# Reading a minibinder's interface with adenosine nucleotide hydrolase

The surface this minibinder covers on adenosine nucleotide hydrolase, from Pseudomonadota, consists mostly of loops, bordered by helix and strand. It is rich in charged side chains, with an exposed proline and glycine among them.

Target sequence: MGLLKKPEILKVSEVARSRLFTIQEVSLVFSNGERRIYERMKPSSREAVMILALDGDSVLLIEEYAVGLESYELGFPKGLIDPGETPLQAAQRELKEEVGYGARKTELLASLTMAPSYFSSRMNIIVAEDLYPEKLEGDEPEPLILHRWPLNDLLSLLEKDQFSEARNVSALFLLREWLTRQGRLV

Starting binder, 94 residues: MKKKEFKTAKELLKYAEKNKIGVYYTGDRDKGYELFLVLKKENGKYILTLYIVDSLNGSDDIEVKKVVVDEKELEKAYQELLKIFKKYEKKFKK

A model of the two together, with the target as the first chain:
């Protein structure tokens, strides 16, 4: 808890909208009287999950097309939390939809932001273990390519050009630390 | 896109017992809408909630209607909420 007083929001207005993005302008007055106008993505209450699914001595990764880079990127399965779901419930559903497994053990590892100055999205990093086959229908335009990456070689992912998203890299180190604390990293 | 449909509240409840949450779903993310009818059981009561979700773009979930009932009233409440759900489904497909 900080001792600073939050600025007062004087006005919020929409300055641009596309199908997926709404950009707002926010007029602020700080406690010292300074006024500023900032831009942000319209905040959402909808959070996301990223699943570190452990299959024996490996973690599961997928390849998925990323239109922002116009390339296929390697990363952990992820998706939005549906209304009424906890992060753990969403992780179960997304894992079944994207990779065809359920998990008998799940644990919230961390909650991350990406760009809090203008983007309110939160990503819940969840470890999933004790996998069993169960597929739910997903909505991906094409099949996702599944990779099993050895837990004793996690850091080699840092050398893959296609493993570039900051949240994937953060999750990788969080997983490595989590395994180390349990005496499971060799 | 995909639909998850249950004709009766009993069927949705069976799904919810396995999955810890019951969801009746329809929508199209490419068109910017999703509709959820969610069933939970808390403190011996059944909670049915109808949500509209605008797209992945950071719109808030909009709670359209929430009903809390005992098991005896569950089927009636479910069917009433399904009627509302289907009205919104038609509205958004246009």
């Amino acid at each position: 808890m900080g001792l600073l007083k939050k600025p007062e929001i004087l006005k919020v207005s929409e300055v641009a909208r596309s199908r997926l993005f709404t950009i707002q302008e926010v007029s602020l007055v700080f406690s010292n009287g300074e006024r500023r106008i900032y831009e942000r993505m319209k905040p959402s209450s909808r959070e996301a999950v990223m699943i570190l699914a452990l299959d024996g001595d490996s973690v599961l990764l997928i390849e998925e097309y990323a239109v922002g880079l116009e390339s296929y990127e390697l990363g952990f399965p992820k998706g939005l939390i549906d209304p009424g779901e906890t992060p753990l419930q969403a992780a179960q559903r997304e894992l079944k939809e994207e990779v065809g497994y359920g998990a008998r053990k799940t644990e919230l590892l961390a909650s991350l932001t990406m760009a809090p100055s203008y983007f309110s999205s939160r990503m819940n990093i969840i470890v999933a273990e004790d996998l069993y086959p169960e597929k739910l229908e997903g909505d991906e335009p094409e099949p996702l390519i599944l990779h099993r990456w050895p837990l004793n070689d996690l850091l080699s992912l840092l050398e893959k050009d296609q493993f570039s998203e900051a949240r994937n890299v953060s999750a990788l180190f969080l997983l490595r630390e989590w395994l180390t604390r349990q005496g499971r990293l060799v | 896109m995909k639909k998850k449909e249950f004709k009766t509240a009993k069927e949705l409840l069976k799904y919810a017992e396995k999955n810890k949450i019951g969801v009746y779903y329809t929508g199209d993310r490419d068109k910017g809408y999703e509709l959820f009818l969610v069933l939970k059981k808390e403190n011996g009561k059944y909670i049915l909630t109808l949500y509209i979700v605008d797209s992945l773009n950071g719109s808030d979930d909009i709670e359209v209607k929430k009903v809390v009932v005992d098991e005896k009233e569950l089927e009636k409440a479910y069917q009433e909420l399904l009627k509302i759900f289907k009205k919104y489904e038609k509205k958004f497909k246009k």

Every structure and binding effect here is computed, and none comes from experiment. Each design changes binder residues in the best design so far and is compared with it; only changes that rank better are carried forward.

1. What does E34K + L56V do, when strand residue E34 forms a salt bridge with target R46 and L56 has no steady contact? Predicted binding is far weaker, and the binder cannot be placed reliably. Facing arginine with another positive charge is the likely problem, though L56V may contribute.

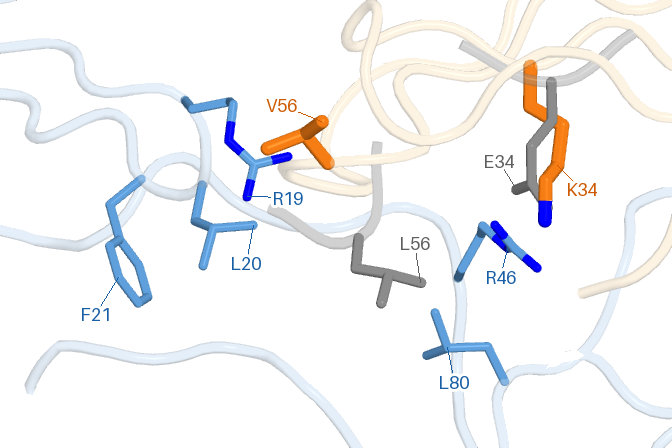
E34K + L56V near target R19, L20 and R46, with old side chains gray, new ones orange and target residues blue. Dashes in these pictures mark polar contacts in a single prediction; a bond that most other predictions lack is treated as absent in the text.

2. How does V23Q + S59N fare, with V23 making no lasting contact and S59 just grazing target K42 and S44? It ranks better and is kept. Q23 hydrogen-bonds to target D82 and E85, while N59 finds no steady partner. The gain plausibly comes from an amide that reaches acids valine cannot bond to.

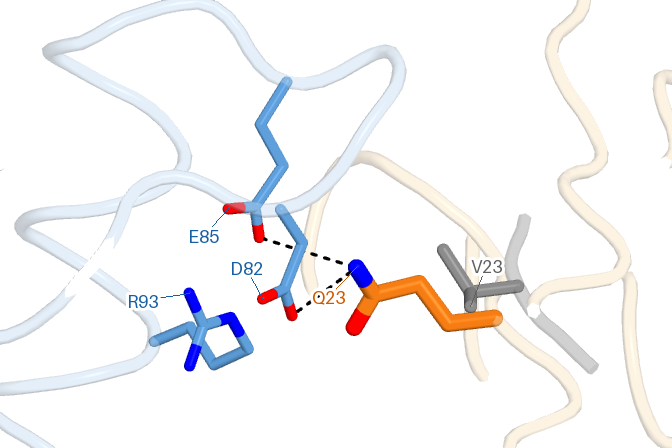
V23Q beside target D82, E85 and R93.

3. Helix residue N19 hydrogen-bonds to target K96, and E34 pairs with target R46, so what follows from N19K + E34D? A large predicted loss, with no dependable pose. Lysine may repel K96, and the shorter aspartate may meet R46 less comfortably.

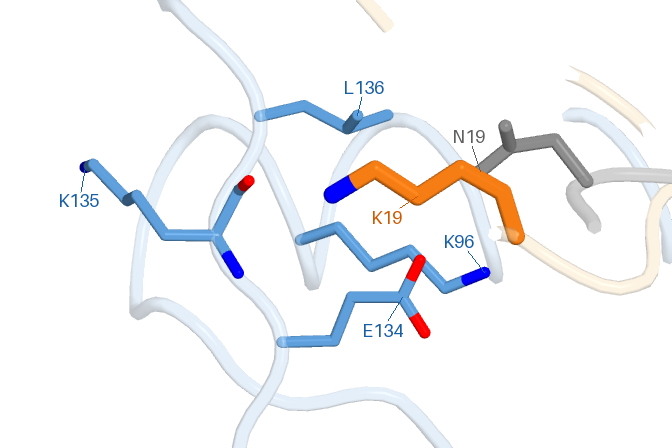
N19K, laid onto the earlier pose, near target K96 and E134.

4. What about N19F + F36H, which replaces the partner of target K96 and a ring resting on target D82 and P83? Computed binding goes down sharply, and the binder's placement is uncertain. Phenylalanine cannot supply asparagine's hydrogen bond, and histidine may be a poorer cover for proline.

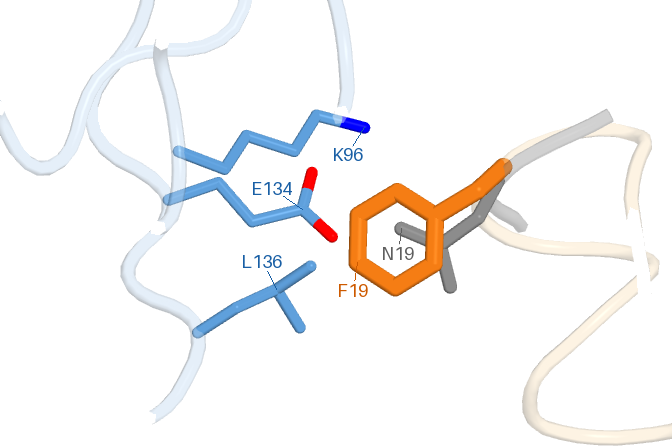
N19F near target K96, E134 and L136.

5. Where does N19I + I21E lead, given that N19 bonds to target K96 and loop residue I21 lies against target G84 and E85? The design ranks worse and yields no trustworthy contacts. Losing the amide, or bringing an acid near E85, could account for it.

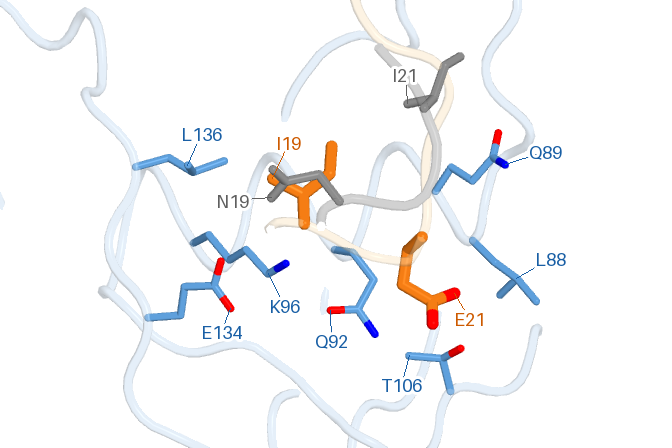
N19I + I21E, laid onto the earlier pose, near target Q89, K96 and L136.

6. With F36 covering target D82 and P83, and N57 hydrogen-bonding to target R17, what comes of F36A + N57I? It is computed to be strongly unfavorable, leaving the pose unresolved. Alanine probably uncovers the proline, while isoleucine's side chain offers R17 no hydrogen bond.

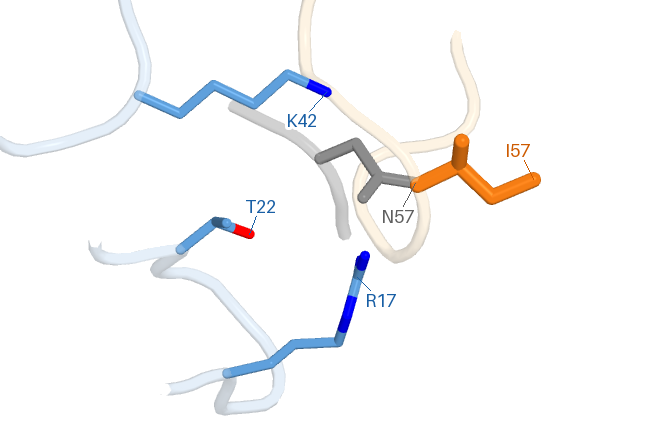
N57I, laid onto the earlier pose, near target R17, T22 and K42.

7. K18 forms a salt bridge with target E134, while D61 bonds to target S45 and touches P83, so how does K18R + D61M compare? Predicted binding is stronger, and both changes carry forward. R18 keeps the bridge, M61 lies against target R46 and P83, and binder N57 gains a hydrogen bond to target K42. These additions may outweigh the lost bond to S45.

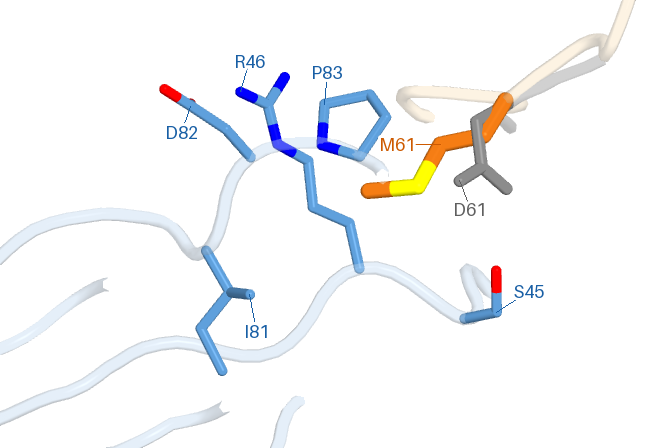
D61M among target S45, R46 and P83.

8. What happens with K20I + F36I, where K20's backbone bonds to target Q89 and F36 sits on target D82 and P83? The design ranks far worse, without a credible bound arrangement. A branched side chain may be no substitute for a flat ring, although K20I could share the blame.

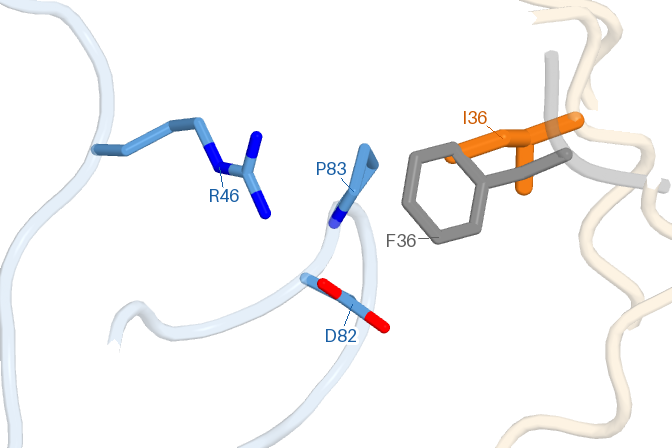
F36I beside target R46, D82 and P83.

9. And K20T + R29K, with K20 bonded through its backbone to target Q89, and R29 bridging to target D139 but close to positive target R46? Computed binding goes up, making this the best design so far. T20 keeps the backbone bond and adds a side-chain bond to Q89, while K29 only brushes target R19 and D139. The added bond and reduced repulsion are both plausible causes.

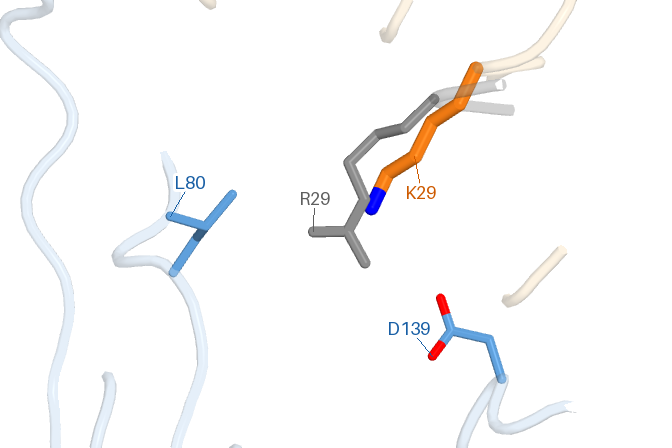
R29K near target L80 and D139.

10. What should we expect of T20G + F36W, when T20 bonds to target Q89 and F36 covers target D82 and P83? The predicted loss is large. G20 retains only the backbone bond, and W36 still covers the same patch. Elsewhere, binder K4 loses its bridge to target E97, Q23 its bond to D82, and V53 its contact with P83. The bigger ring may displace its neighbors, or glycine may loosen the loop.

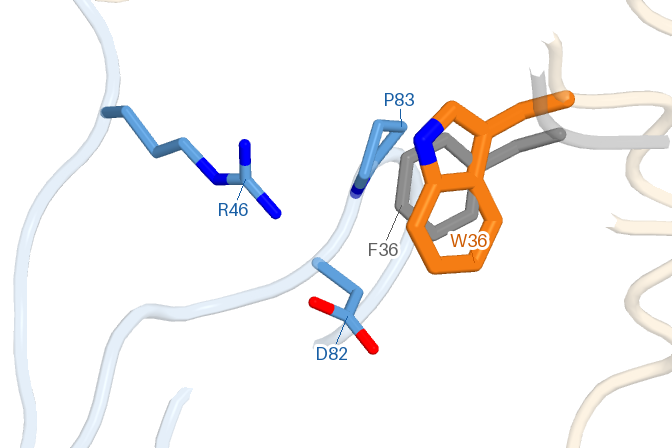
F36W beside target R46, D82 and P83.

11. K2 bridges to target E97, touches D139 and sits near positive R93, while K29 grazes target R19 and D139; what does K2I + K29M bring? Predicted binding is weaker. I2 rests on target G138 and D139, and M29 hardly reaches R19. Nonpolar contact apparently fails to repay the loss of positive charge near these acids.

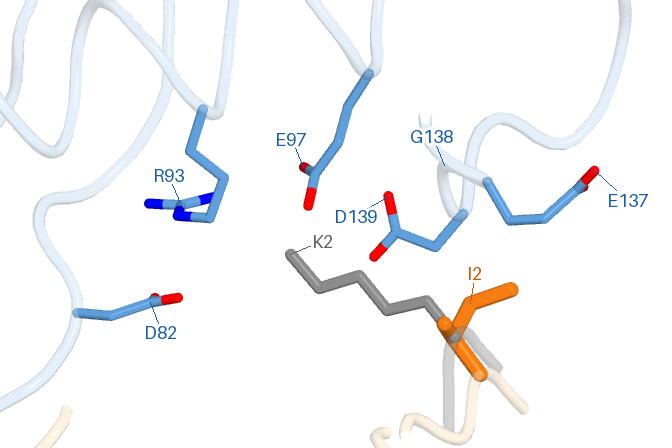
K2I near target R93, E97, G138 and D139.

12. How does the target respond to N19D + I21D, where N19 bonds to its K96 and I21 lies along its G84, E85 and Q89? Computed binding falls steeply, and no reliable pose emerges. Aspartate might seem suited to K96, but an acid at position 21 probably sacrifices packing and repels E85.

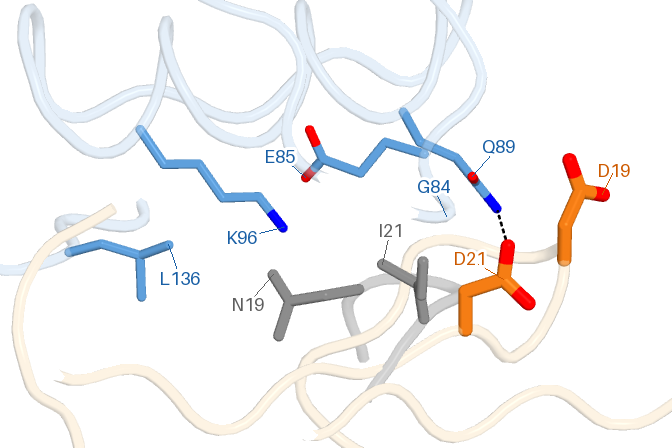
N19D + I21D near target E85, Q89 and K96.

13. What of N19Y + S55E, which replaces the amide bonded to target K96 and a serine skimming target R19 and L20? It ranks far worse, and its contacts cannot be read with confidence. Tyrosine may fit poorly where asparagine sits, but S55E cannot be ruled out.

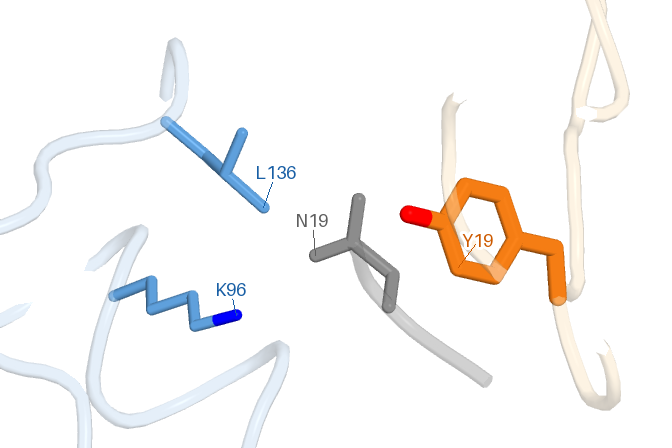
N19Y, laid onto the earlier pose, near target K96 and L136.

14. L56 bonds through its backbone to target R17 and leans on R19, and M61 touches target R46 and P83, so what does L56K + M61D do? It gives a predicted gain and is retained. K56 keeps the backbone bond, and D61 recovers its bond to target S45 while touching P83. Binder Y51 now meets target G84, and S55 and N59 engage target R19, though V53 leaves P83 and N59 leaves R46. Since opposite changes at position 61 both accompany gains, their partners may matter more.

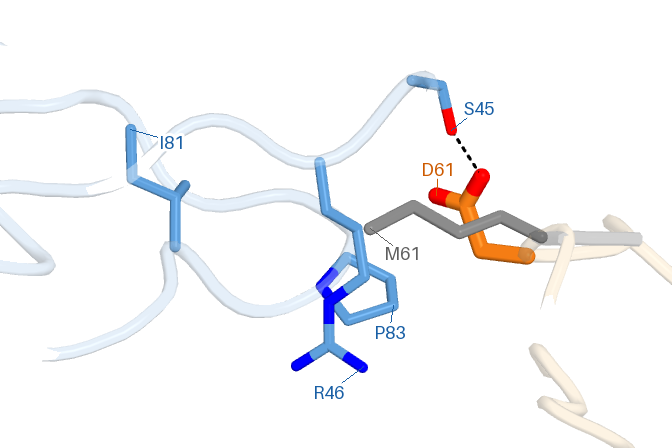
M61D among target S45, R46 and P83.

15. What results from R18K + E34D, which shortens the side chains bridging to target E134 and R46? Predicted binding is much weaker. Both bridges survive, but binder K2 loses its bridge to target E97 and K29 its backbone bond to target R19, as binder M1 picks up contacts. The contacts leave the size of the loss unexplained, though E34D also appears in design 3.

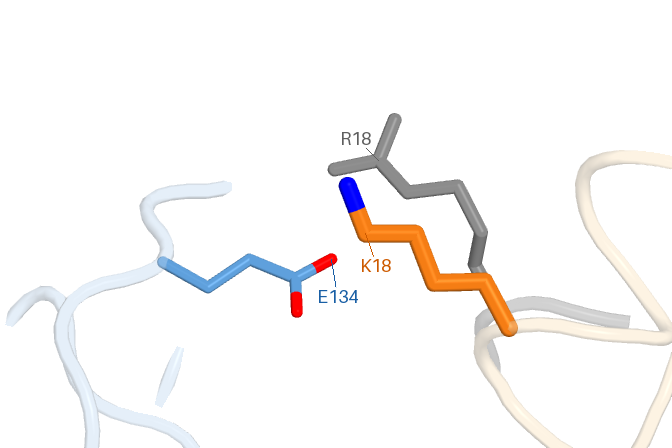
R18K beside target E134.

16. With F36 on target D82 and P83, and S55 touching target R19 and bonding through its backbone to R17, how does F36W + S55Q rank? Far worse. W36 keeps the ring's partners, but Q55 scarcely reaches either arginine. Binder G58 and D60 gain contacts, while K2 slips off target D139 and K29 loses its bond to R19. As in design 10, added bulk may disturb the wider fit.

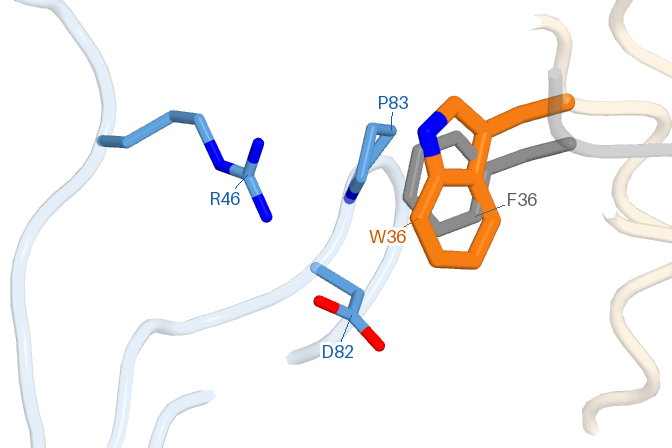
F36W against target R46, D82 and P83.

17. I21 rests on target E85 and Q89, and N59 bonds to the backbone of target R19, so what follows I21K + N59D? The pair is computed to be highly unfavorable, with no convincing placement. Acids at position 21 also accompany losses, suggesting that it needs nonpolar packing more than either charge. D59 also lacks asparagine's side-chain hydrogen-bond donor.

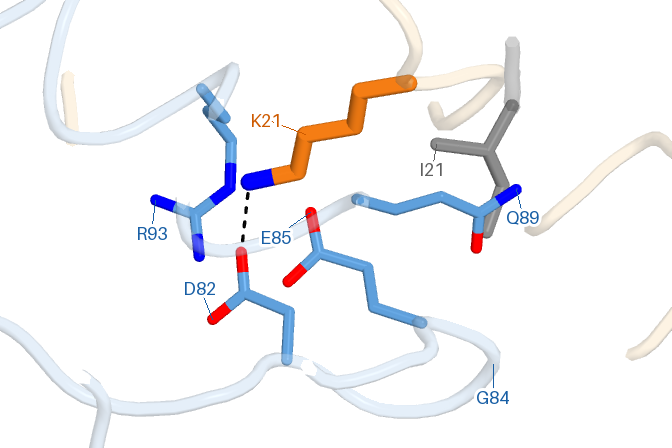
I21K near target G84, E85, Q89 and R93.

18. What does K2T + Y15L do, when K2 bridges to target E97 and touches D139, and Y15 grazes target L136? Computed binding drops greatly, and the pose shifts. T2 makes a backbone bond to E97, and L15 has no steady partner. Binder K4 also loses its bridge to E97, and T20 its backbone bond to target Q89, so the charged tail may help position the binder.

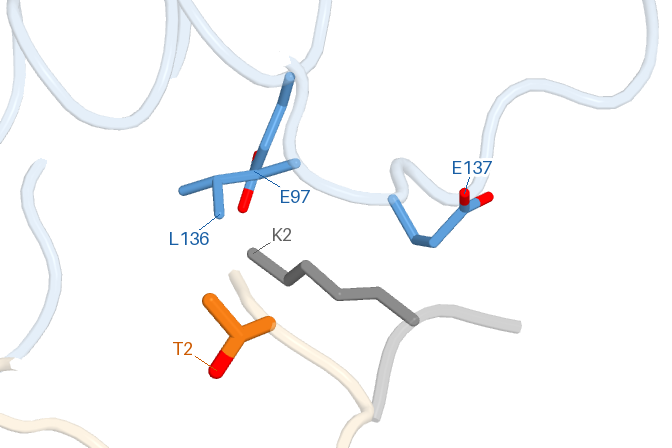
K2T near target E97, L136 and E137, with the old binder laid onto the new pose.

The best overall is design 14, which ranks far better than the start and has a confidently predicted interface. It carries K18R + K20T + V23Q + R29K + L56K + S59N, with position 61 back at aspartate.

Final sequence: MKKKEFKTAKELLKYAERNTIGQYYTGDKDKGYELFLVLKKENGKYILTLYIVDSKNGNDDIEVKKVVVDEKELEKAYQELLKIFKKYEKKFKK

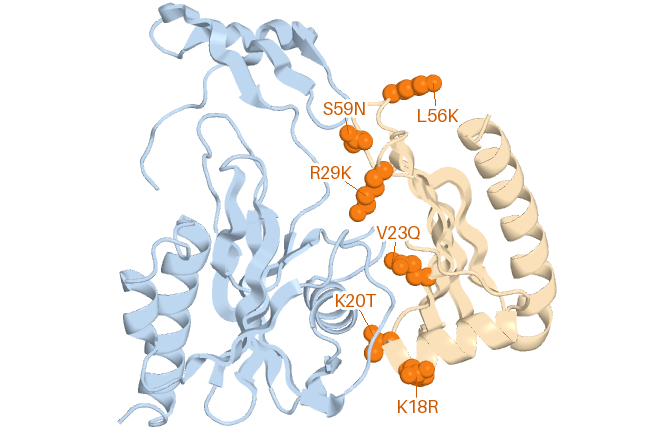
The final complex, with the target pale blue, the binder pale orange and side chains that differ from the start as orange spheres.

What, then, does this target want? The predictions favor nonpolar packing around its proline-glycine loop: binder F36 on target D82 and P83, Y51 on P83 and G84, and I21 on E85 and Q89. Around that center they favor matched polar partners, with binder E34 facing target R46, R18 facing E134, the amides of N19 and Q23 facing K96 and D82, and lysines 2 and 4 facing E97. Hydrogen bonds involving backbone link binder T20 to target Q89, and the binder's 55–59 loop to target R17 and R19. Position 61 accepts aspartate or methionine.

The predictions discourage replacing the phenylalanine at 36 or the asparagine at 19, charging position 21, shortening or reversing the acid at 34, and removing the charge at 2. Because every change comes paired with another, these preferences are inferences, firmest where several designs agree.